# Nanobody design against a Suhb-like protein from Nautiliaceae

Target, the Suhb-like protein: MNNLSTHFVDAALCSSLKIIRALYEELNLFEEKGIGFGGDRSLNIDLIAERILVEKLSEFGNILSEEAGFIDNGKDKTIIIDPIDGSYNVSNNIPYFGTSIYLEDTVSVVVNLSNGDYFIRDENGKKFDNLFRKPFHATFRHDVILFEKAYQNPDIVKKLNDNGLKFRAPGALSLSLSYGESSKAVIYKGEIREFDIAAAKFYNKDCFWHFEDDLIVMSPKYEYLEKVVNIIKG

Starting nanobody binder, numbered sequentially along its chain: QVQLQESGGGLVQAGGSLRLSCAASGSSLSNSQVGWYRQAPGKQREFVAISNTQESGVAGSVKGRFTISRDNAKNTVYLQMNSLEPEDTAVYYCNVLEGVRLYWGQGTQVTVSA

A model of the two together, with the target as the first chain:
């Protein structure tokens, strides 16, 4: 049993519950508060989520945050966080947004803050569960691609459609990469930032990945990865 | 910094076999995704084989003929190529995915004569 991993996961999930509570209790959640370290605008909810995570997680490592940048806590390991993945969704009442938490080389925690699903990996393996209810477990069909930034990539959209491949562009990359284990594939084309992918990459390191300058494709099956990459590059 | 060295290419007659090797330094392959790609003259580089920590696979065009394997003690990945055809003629590259970066070897030439 690894007490560090268990305590880290407990702190991450506790933080996530506090962030969810803040969605129901705070006023002015979606006021703009400037530009974060990662270059995106910050909403008040982003800063609230960051504060909650920093408070609970600082005992486990230094923190590299999409909002504040590097926070030196005098530790040997770094925690990479994206406090709110999908801020545009939550501020427009679209229920697909989450938090992404990665303890360097040790533990990943991704939480879908809209429904309570969570994705954890540590040295003992991966776990998909839910904060509030029994998780939805099934033998999924893997029929749908999750394509983040699809609107910026009309040529890829056309190629997928011409090959009869259905997709959704749900709007939160870390969630889409996490749910990718039950999808046909995940596609992202755009600027690749560590905050956006580190936790999901660790969670799904047993999936198949294609990284190229500004392109990510991942799939639980190599045949799907091969097909999708060939279609994109063809 | 990951460095990769391919070997085992050469000239072989159709129907023959070759075994390509990819030796890695600067990273342990036991926890990495590794792959083989090939590029024929005038064509785009195409997928041949991939292996991660749980399973391996090959492209449909080489299924039943090519196999990817690892030797973690030697930090080396292999591509066993059987029943070679002239269409398999290409420069073969291995790669390793470490973190978010994909590292490539220099390539080894495979030529299959009729």
């Amino acid at each position: 049993m690894n007490n560090l991993s268990t305590h880290f996961v407990d702190a991450a999930l506790c933080s996530s519950l506090k962030i969810i509570r803040a969605l129901y209790e705070e006023l002015n959640l979606f006021e703009e508060k400037g530009i974060g370290f990662g270059g995106d605008r910050s909403l008040n909810i982003d800063l609230i989520a960051e504060r909650i995570l920093v408070e609970k997680l600082s005992e486990f490592g230094n923190i590299l945050s999409e909002e504040a940048g590097f926070i030196d806590n005098g530790k040997d390991k770094t925690i990479i966080i994206d406090p709110i993945d999908g801020s545009y969704n939550v501020s427009n009442n679209i229920p697909y947004f989450g938090t992404s938490i990665y303890l360097e080389d040790t533990v990943s925690v991704v939480v879908n803050l809209s429904n309570g699903d969570y994705f954890i990996r540590d040295e003992n393996g991966k776990k998909f569960d839910n904060l509030f209810r029994k998780p939805f477990h099934a033998t999924f069909r893997h029929d749908v691609i999750l394509f983040e930034k699809a609107y910026q990539n009309p040529d890829i959209v056309k190629k997928l459609n011409d090959n009869g491949l259905k997709f959704r562009a749900p709007g939160a990359l870390s969630l889409s990469l996490s749910y990718g284990e039950s999808s046909k594939a995940v596609i992202y084309k755009g600027e690749i930032r560590e905050f956006d992918i580190a936790a999901a990459k660790f969670y799904n390191k047993d999936c198949f990945w294609h990284f190229e300058d500004d392109l990510i494709v991942m799939s639980p099956k190599y045949e799907y990865l091969e097909k999708v990459v060939n279609i994109i590059k063809g | 910094q990951v460095q990769l060295q391919e070997s085992g290419g050469g000239l072989v007659q159709a129907g023959g076999s070759l075994r390509l090797s990819c030796a890695a330094s600067g990273s342990s392959l036991s926890n990495s995704q590794v792959g083989w790609y090939r590029q024929a003259p005038g064509k785009q580089r195409e997928f041949v084989a991939i292996s991660n920590t749980q399973e391996s696979g090959v492209a449909g065009s080489v299924k039943g003929r090519f196999t990817i394997s690892r030797d973690n003690a030697k930090n080396t990945v292999y591509l066993q190529m059987n029943s070679l055809e002239p269409e398999d003629t290409a420069v073969y590259y291995c790669n390793v995915l470490e973190g978010v970066r994909l590292y490539w070897g220099q390539g080894t030439q495979v030529t299959v004569s009729a």

All structures and outcomes here are computed predictions, and none has been measured.

## Step 1: Gln33Met

Gln33Met leaves the binder's predicted hold on the target far looser than the starting design's. In CDR1, Gln33 lies against target Trp209 and hydrogen-bonds to its backbone. With methionine, the model finds no reliable placement for the binder, plausibly because this strand needs a polar partner. Gln33 stays.

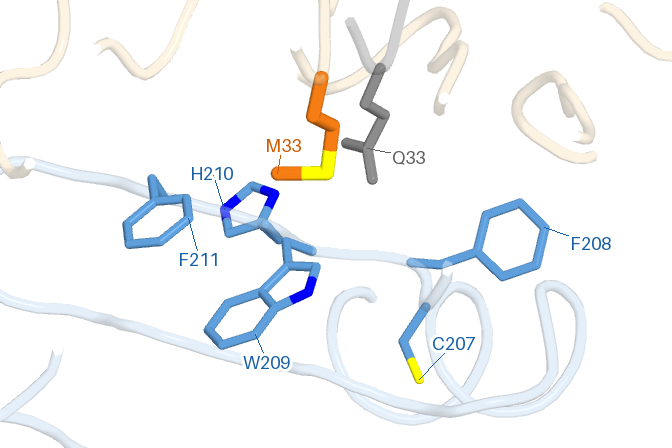
Gln33Met, with the old side chain in gray, the new one in orange and target residues Cys207 to Phe211 in blue. Here and below, any dashes link polar atoms that lie close in one sampled model; a bond that most other predictions lack is treated as absent in the text.

## Step 2: Ser32Glu + Gln54Thr

One would expect the Ser32Glu + Gln54Thr variant to bind more tightly than the starting design. Binder position 32 makes no lasting contact either way, while Thr54 only grazes target Asp206, to which Gln54 hydrogen-bonds. Elsewhere, the backbones of binder Arg45 and Ala59 gain hydrogen bonds to target Lys233 and Tyr222, respectively. Neither swap can be credited alone, and both enter the working design.

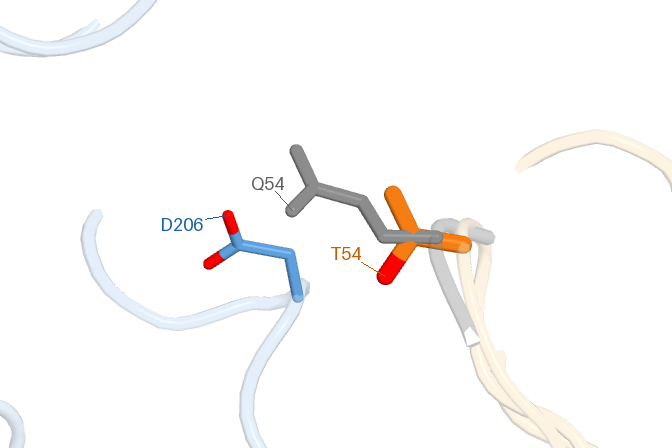
Gln54Thr beside target Asp206.

## Step 3: Asn52Thr

Our model suggests that Asn52Thr does not appreciably affect recognition of the target. In CDR2, threonine keeps the contact with target Phe208 but gives up asparagine's hydrogen bonds to the backbone of Asp206 and Cys207. Binder Thr53 gains a hydrogen bond to Asp206, which may compensate. The working design keeps Asn52.

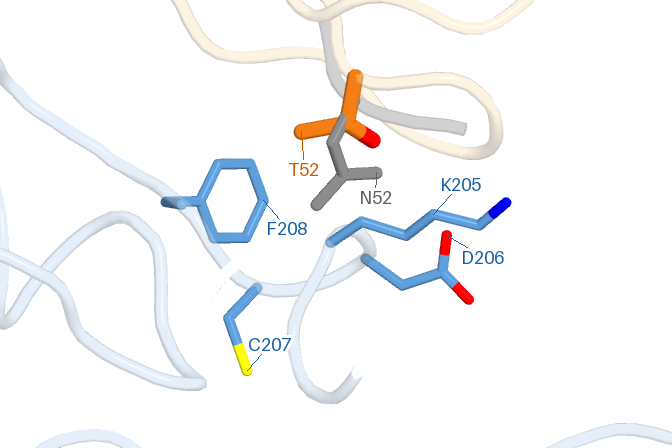
Asn52Thr with target residues Lys205 to Phe208.

## Step 4: Glu55Gly

With Glu55Gly, predicted binding comes out stronger than for the working design. Both residues merely brush target Phe208, but binder Thr53 and Thr54 now hydrogen-bond to target Asp206. Removing the long side chain may let CDR2 settle against this target loop. Gly55 is carried forward.

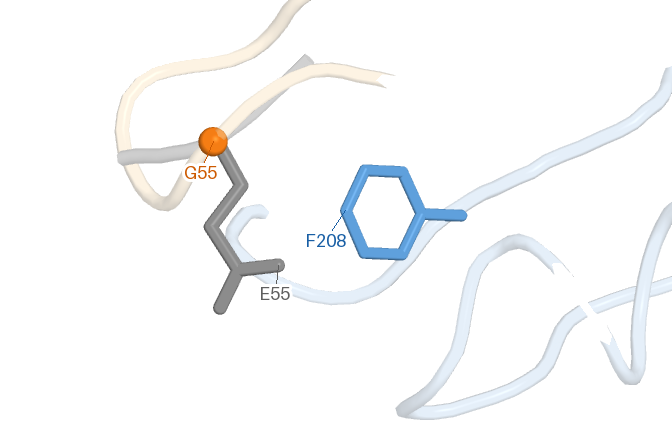
Glu55Gly beside target Phe208.

## Step 5: Asn52Ile + Ser56Asn

Asn52Ile + Ser56Asn leaves the modelled hold far looser than the working design's, and no dependable complex emerges. Isoleucine cannot reproduce the side-chain hydrogen bonds from binder Asn52 to the backbone of target Asp206 and Cys207, while binder Ser56 has no stable contact to lose. Yet Thr52 loses those bonds harmlessly, so isoleucine's bulk or the second swap may matter. Both are dropped.

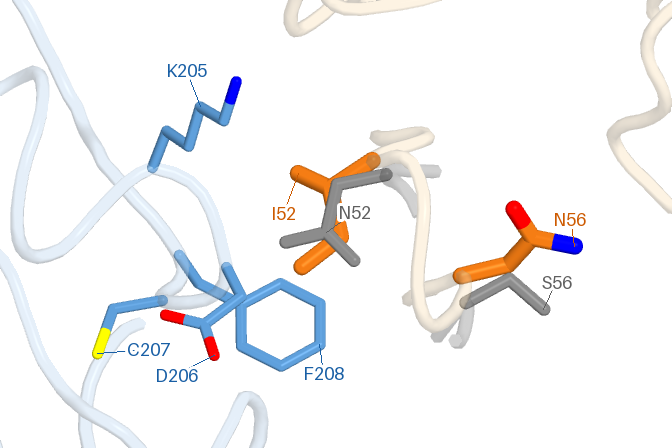
Asn52Ile + Ser56Asn with target residues Lys205 to Phe208.

## Step 6: Gln33Asn

One would expect the Gln33Asn variant to bind more weakly than the working design. The shorter amide still touches target Trp209, but its backbone partner switches from Trp209 to Cys207. Binder Leu97 also loses its packing against Trp209. These changes seem to outweigh a new salt bridge between binder Glu32 and target Lys201. Gln33 stays.

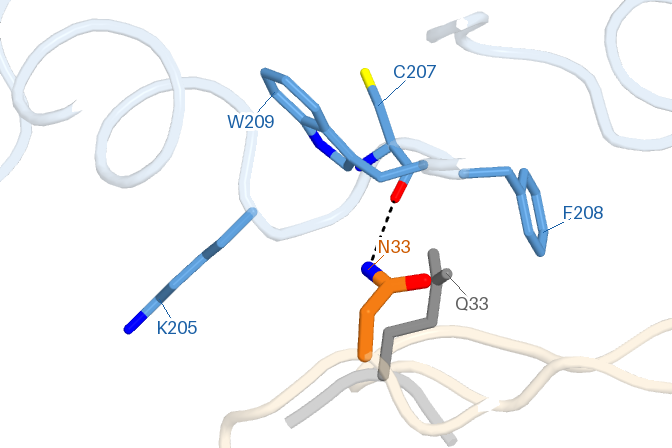
Gln33Asn with target Lys205, Cys207, Phe208 and Trp209.

## Step 7: Gly55Asp

Our model suggests that Gly55Asp enhances recognition relative to the working design. Aspartate rests against target Phe208, which glycine hardly reaches, although binder Thr53 and Thr54 lose their hydrogen bonds to target Asp206. Since aspartate restores the original negative charge, glutamate's drawback is more likely its length. Asp55 is kept.

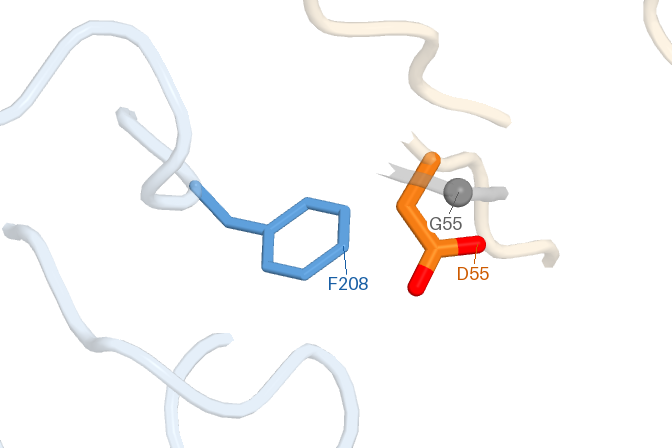
Gly55Asp beside target Phe208.

## Step 8: Gln33Asn

With Gln33Asn, now alongside Asp55, computed binding comes out weaker than for the working design. This time asparagine keeps the hydrogen bond to the target's Trp209 backbone and adds one to that of Lys205. In CDR3, however, Leu97 loses contact with target Trp209, and Val100 with target Ala198. The added polar contacts apparently do not repay the lost packing, and the swap is set aside.

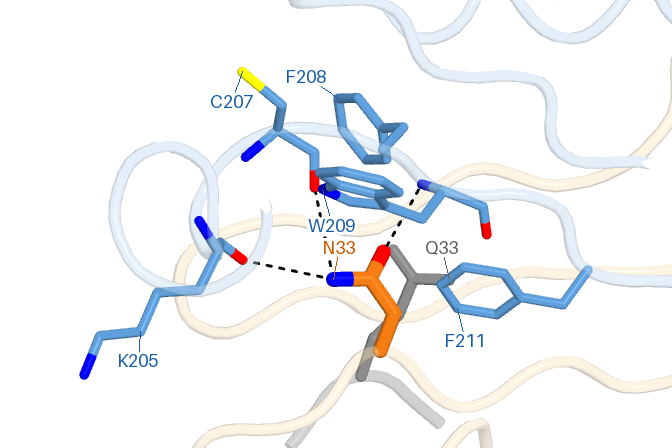
Gln33Asn with target Lys205, Trp209 and their neighbors.

## Step 9: Ser56Val

Ser56Val leaves the predicted hold tighter than the working design's. Serine and valine alike only skim target Phe208, so direct contacts do not explain the gain. The effect may be indirect, as binder Thr53 comes to rest on target Lys205 while binder Tyr37 loses its packing against target His210. Val56 is carried forward.

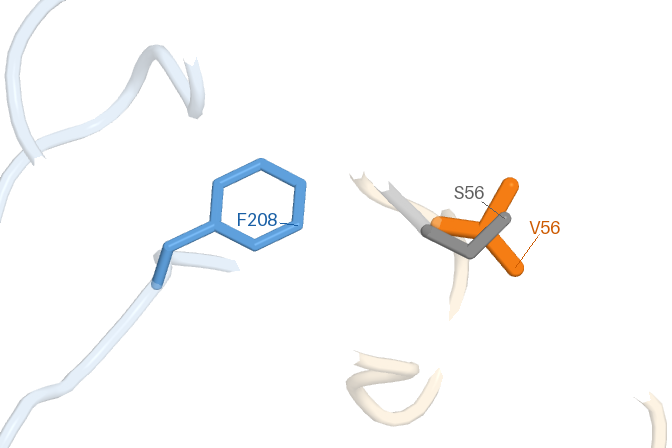
Ser56Val beside target Phe208.

## Step 10: Val100Ala

One would expect the Val100Ala variant to bind more weakly than the working design. In CDR3, valine covers target Ile192, Glu194, Ile197 and Ala198, whereas alanine reaches only Glu194, probably leaving nonpolar surface uncovered. Binder Gln44 also lets go of target Lys233, and binder Glu32 gains a salt bridge to target Lys201 but nears the like-charged Asp105. Val100 stays.

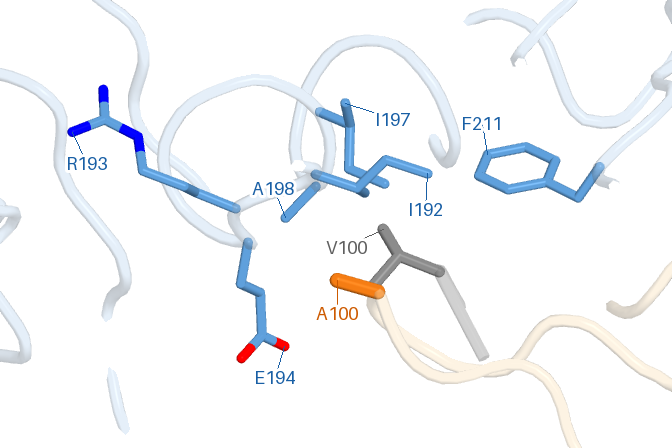
Val100Ala with target Ile192, Glu194, Ile197, Ala198 and their neighbors.

## Step 11: Ile50Trp

Our model suggests that Ile50Trp greatly hinders recognition relative to the working design. In CDR2, Ile50 sits against the rings of target Phe208 and Tyr222. With tryptophan, the binder docks differently, and the new residue meets target Val54, Ser58 and Asn73. The indole is probably too large for the original site, and the swap is rejected.

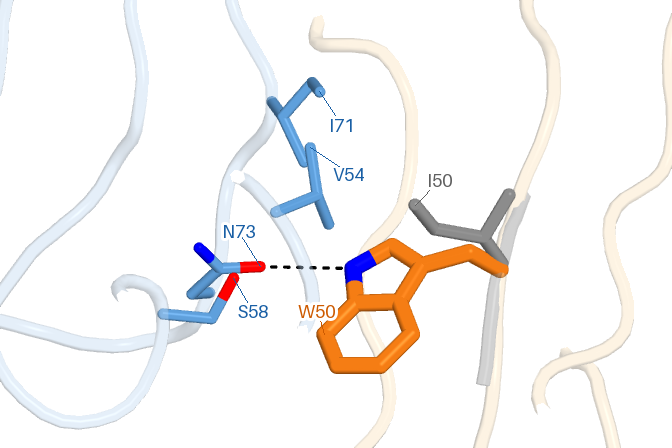
Ile50Trp near target Val54, Ser58, Ile71 and Asn73, with the old binder overlaid on the new pose.

## Step 12: Val58Met

With Val58Met, predicted binding comes out weaker than for the working design. Either CDR2 residue makes only glancing contact with target Tyr222, so the local contacts offer no explanation. Farther away, binder Gln44 loses its hydrogen bond and packing with target Lys233, which may reflect a shift of the framework. Val58 stays.

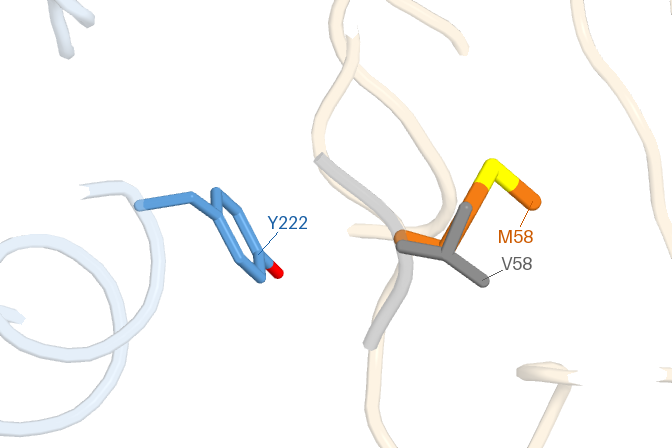
Val58Met beside target Tyr222.

## Step 13: Thr53Pro + Val100Ala

Thr53Pro + Val100Ala leaves the modelled hold looser than the working design's. Proline leans on target Lys205 as threonine does, while alanine touches target Arg193 and Glu194 but gives up Ile192, Ile197 and Ala198. The changes elsewhere mirror step 10, suggesting that proline does not offset the smaller CDR3 side chain. The pair is not adopted.

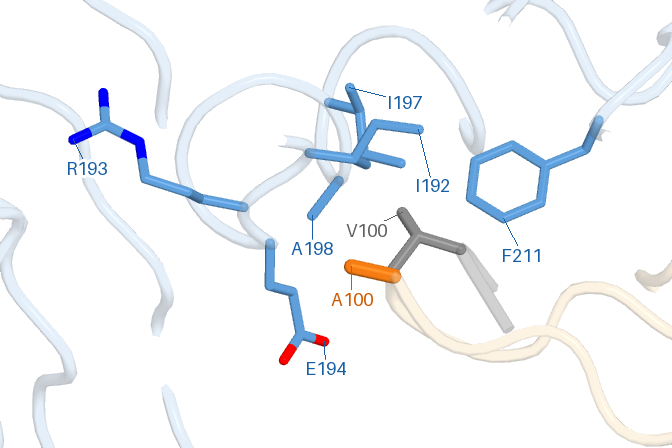
Val100Ala with target Ile192, Arg193, Glu194, Ile197, Ala198 and Phe211.

## Step 14: Gln33Asn + Thr53Pro + Val100Ala

One would expect the Gln33Asn + Thr53Pro + Val100Ala variant to bind more tightly than the working design. Asn33 now hydrogen-bonds to the target backbone at Lys205, Cys207 and Trp209. Pro53 stays against Lys205, and Ala100 reaches target Ile192 as well as Arg193 and Glu194. Binder Asn31 and Glu32 engage target Lys205 and Lys201, respectively, although binder Phe47 loses some packing.

Only Gln33Asn separates this variant from step 13, so a swap that hurts alone helps in this company. Perhaps the other changes let the binder sit where the shorter amide can reach the backbone fully. All three are kept.

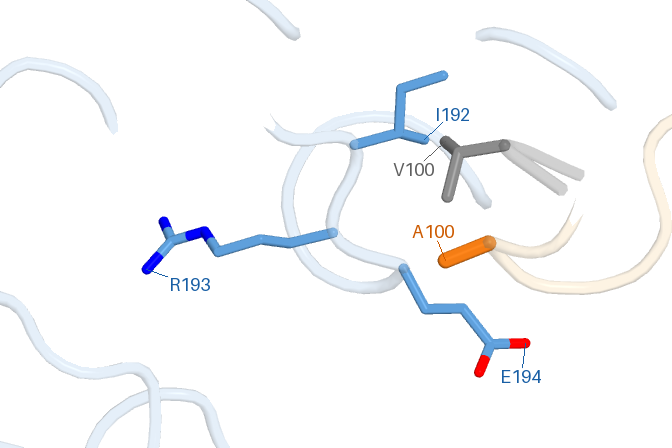
Val100Ala near target Ile192, Arg193 and Glu194, with the old binder overlaid on the new pose.

## Step 15: Gly99Glu

Our model suggests that Gly99Glu leaves recognition much as it is in the working design. In CDR3, glycine scarcely meets target Glu194 and Ile197. Glutamate lies against Glu194 but also approaches target Glu104, so added contact and charge repulsion may cancel. Gly99 stays.

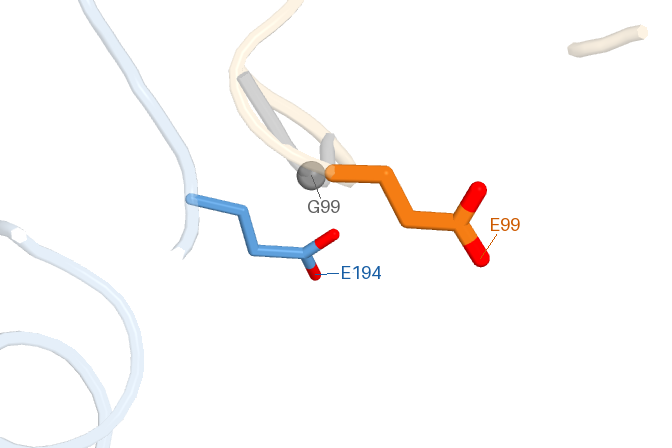
Gly99Glu beside target Glu194.

## Step 16: Val56Gly

With Val56Gly, computed binding comes out about equal to the working design's. Neither residue does more than graze target Phe208. Binder Ile50 trades target Phe208, Trp209 and Tyr222 for His210, and binder Asn52 gains packing against target Cys207. Valine's side chain thus seems dispensable in this setting, but the swap brings no gain and Val56 stays.

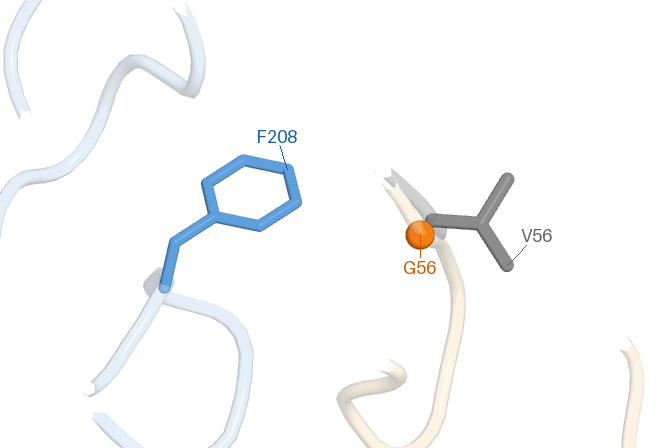
Val56Gly beside target Phe208.

## What this target wants from a binder

The best design overall comes from step 14 and is predicted to bind far more tightly than the start. It carries Ser32Glu + Gln33Asn + Thr53Pro + Gln54Thr + Glu55Asp + Ser56Val + Val100Ala.

Final sequence: QVQLQESGGGLVQAGGSLRLSCAASGSSLSNENVGWYRQAPGKQREFVAISNPTDVGVAGSVKGRFTISRDNAKNTVYLQMNSLEPEDTAVYYCNVLEGARLYWGQGTQVTVSA

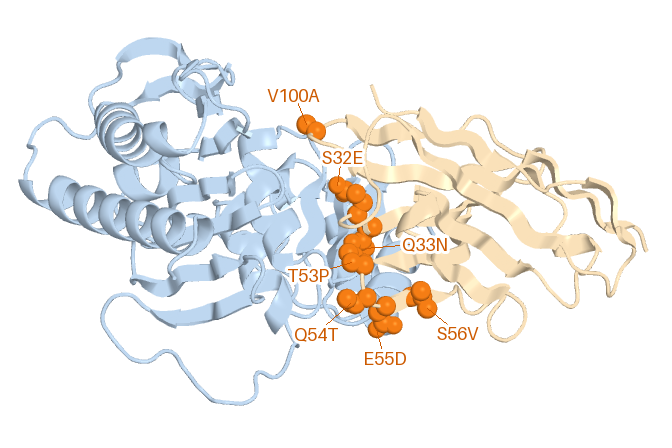
The final complex, with the target in pale blue, the binder in pale orange and side chains that differ from the start as orange spheres.

The predictions favor amide side chains that hydrogen-bond to the target backbone between Lys205 and Trp209. Binder position 33 suits glutamine, or asparagine when Pro53 and Ala100 accompany it. Position 52 suits asparagine and tolerates threonine. Nearby, polar Asn31 and acidic Glu32 on the binder meet target Lys205 and Lys201.

Around these bonds, the models favor moderately sized side chains: binder Ile50 against target Phe208, Trp209 and Tyr222, a short Asp55 against Phe208, and Leu97 against target Ile192, Ile197 and Phe211. Binder position 100 prefers valine unless Asn33 and Pro53 come with the alanine. The framework also makes contacts, untested by any swap, with Tyr37 meeting target His210 and Arg45 forming salt bridges to target Glu212 and Asp213.

The predictions argue against tryptophan at binder position 50, methionine at 33 or 58, and Asn52Ile + Ser56Asn. They also favor judging swaps in combination, since those that weaken modelled binding separately can strengthen it together.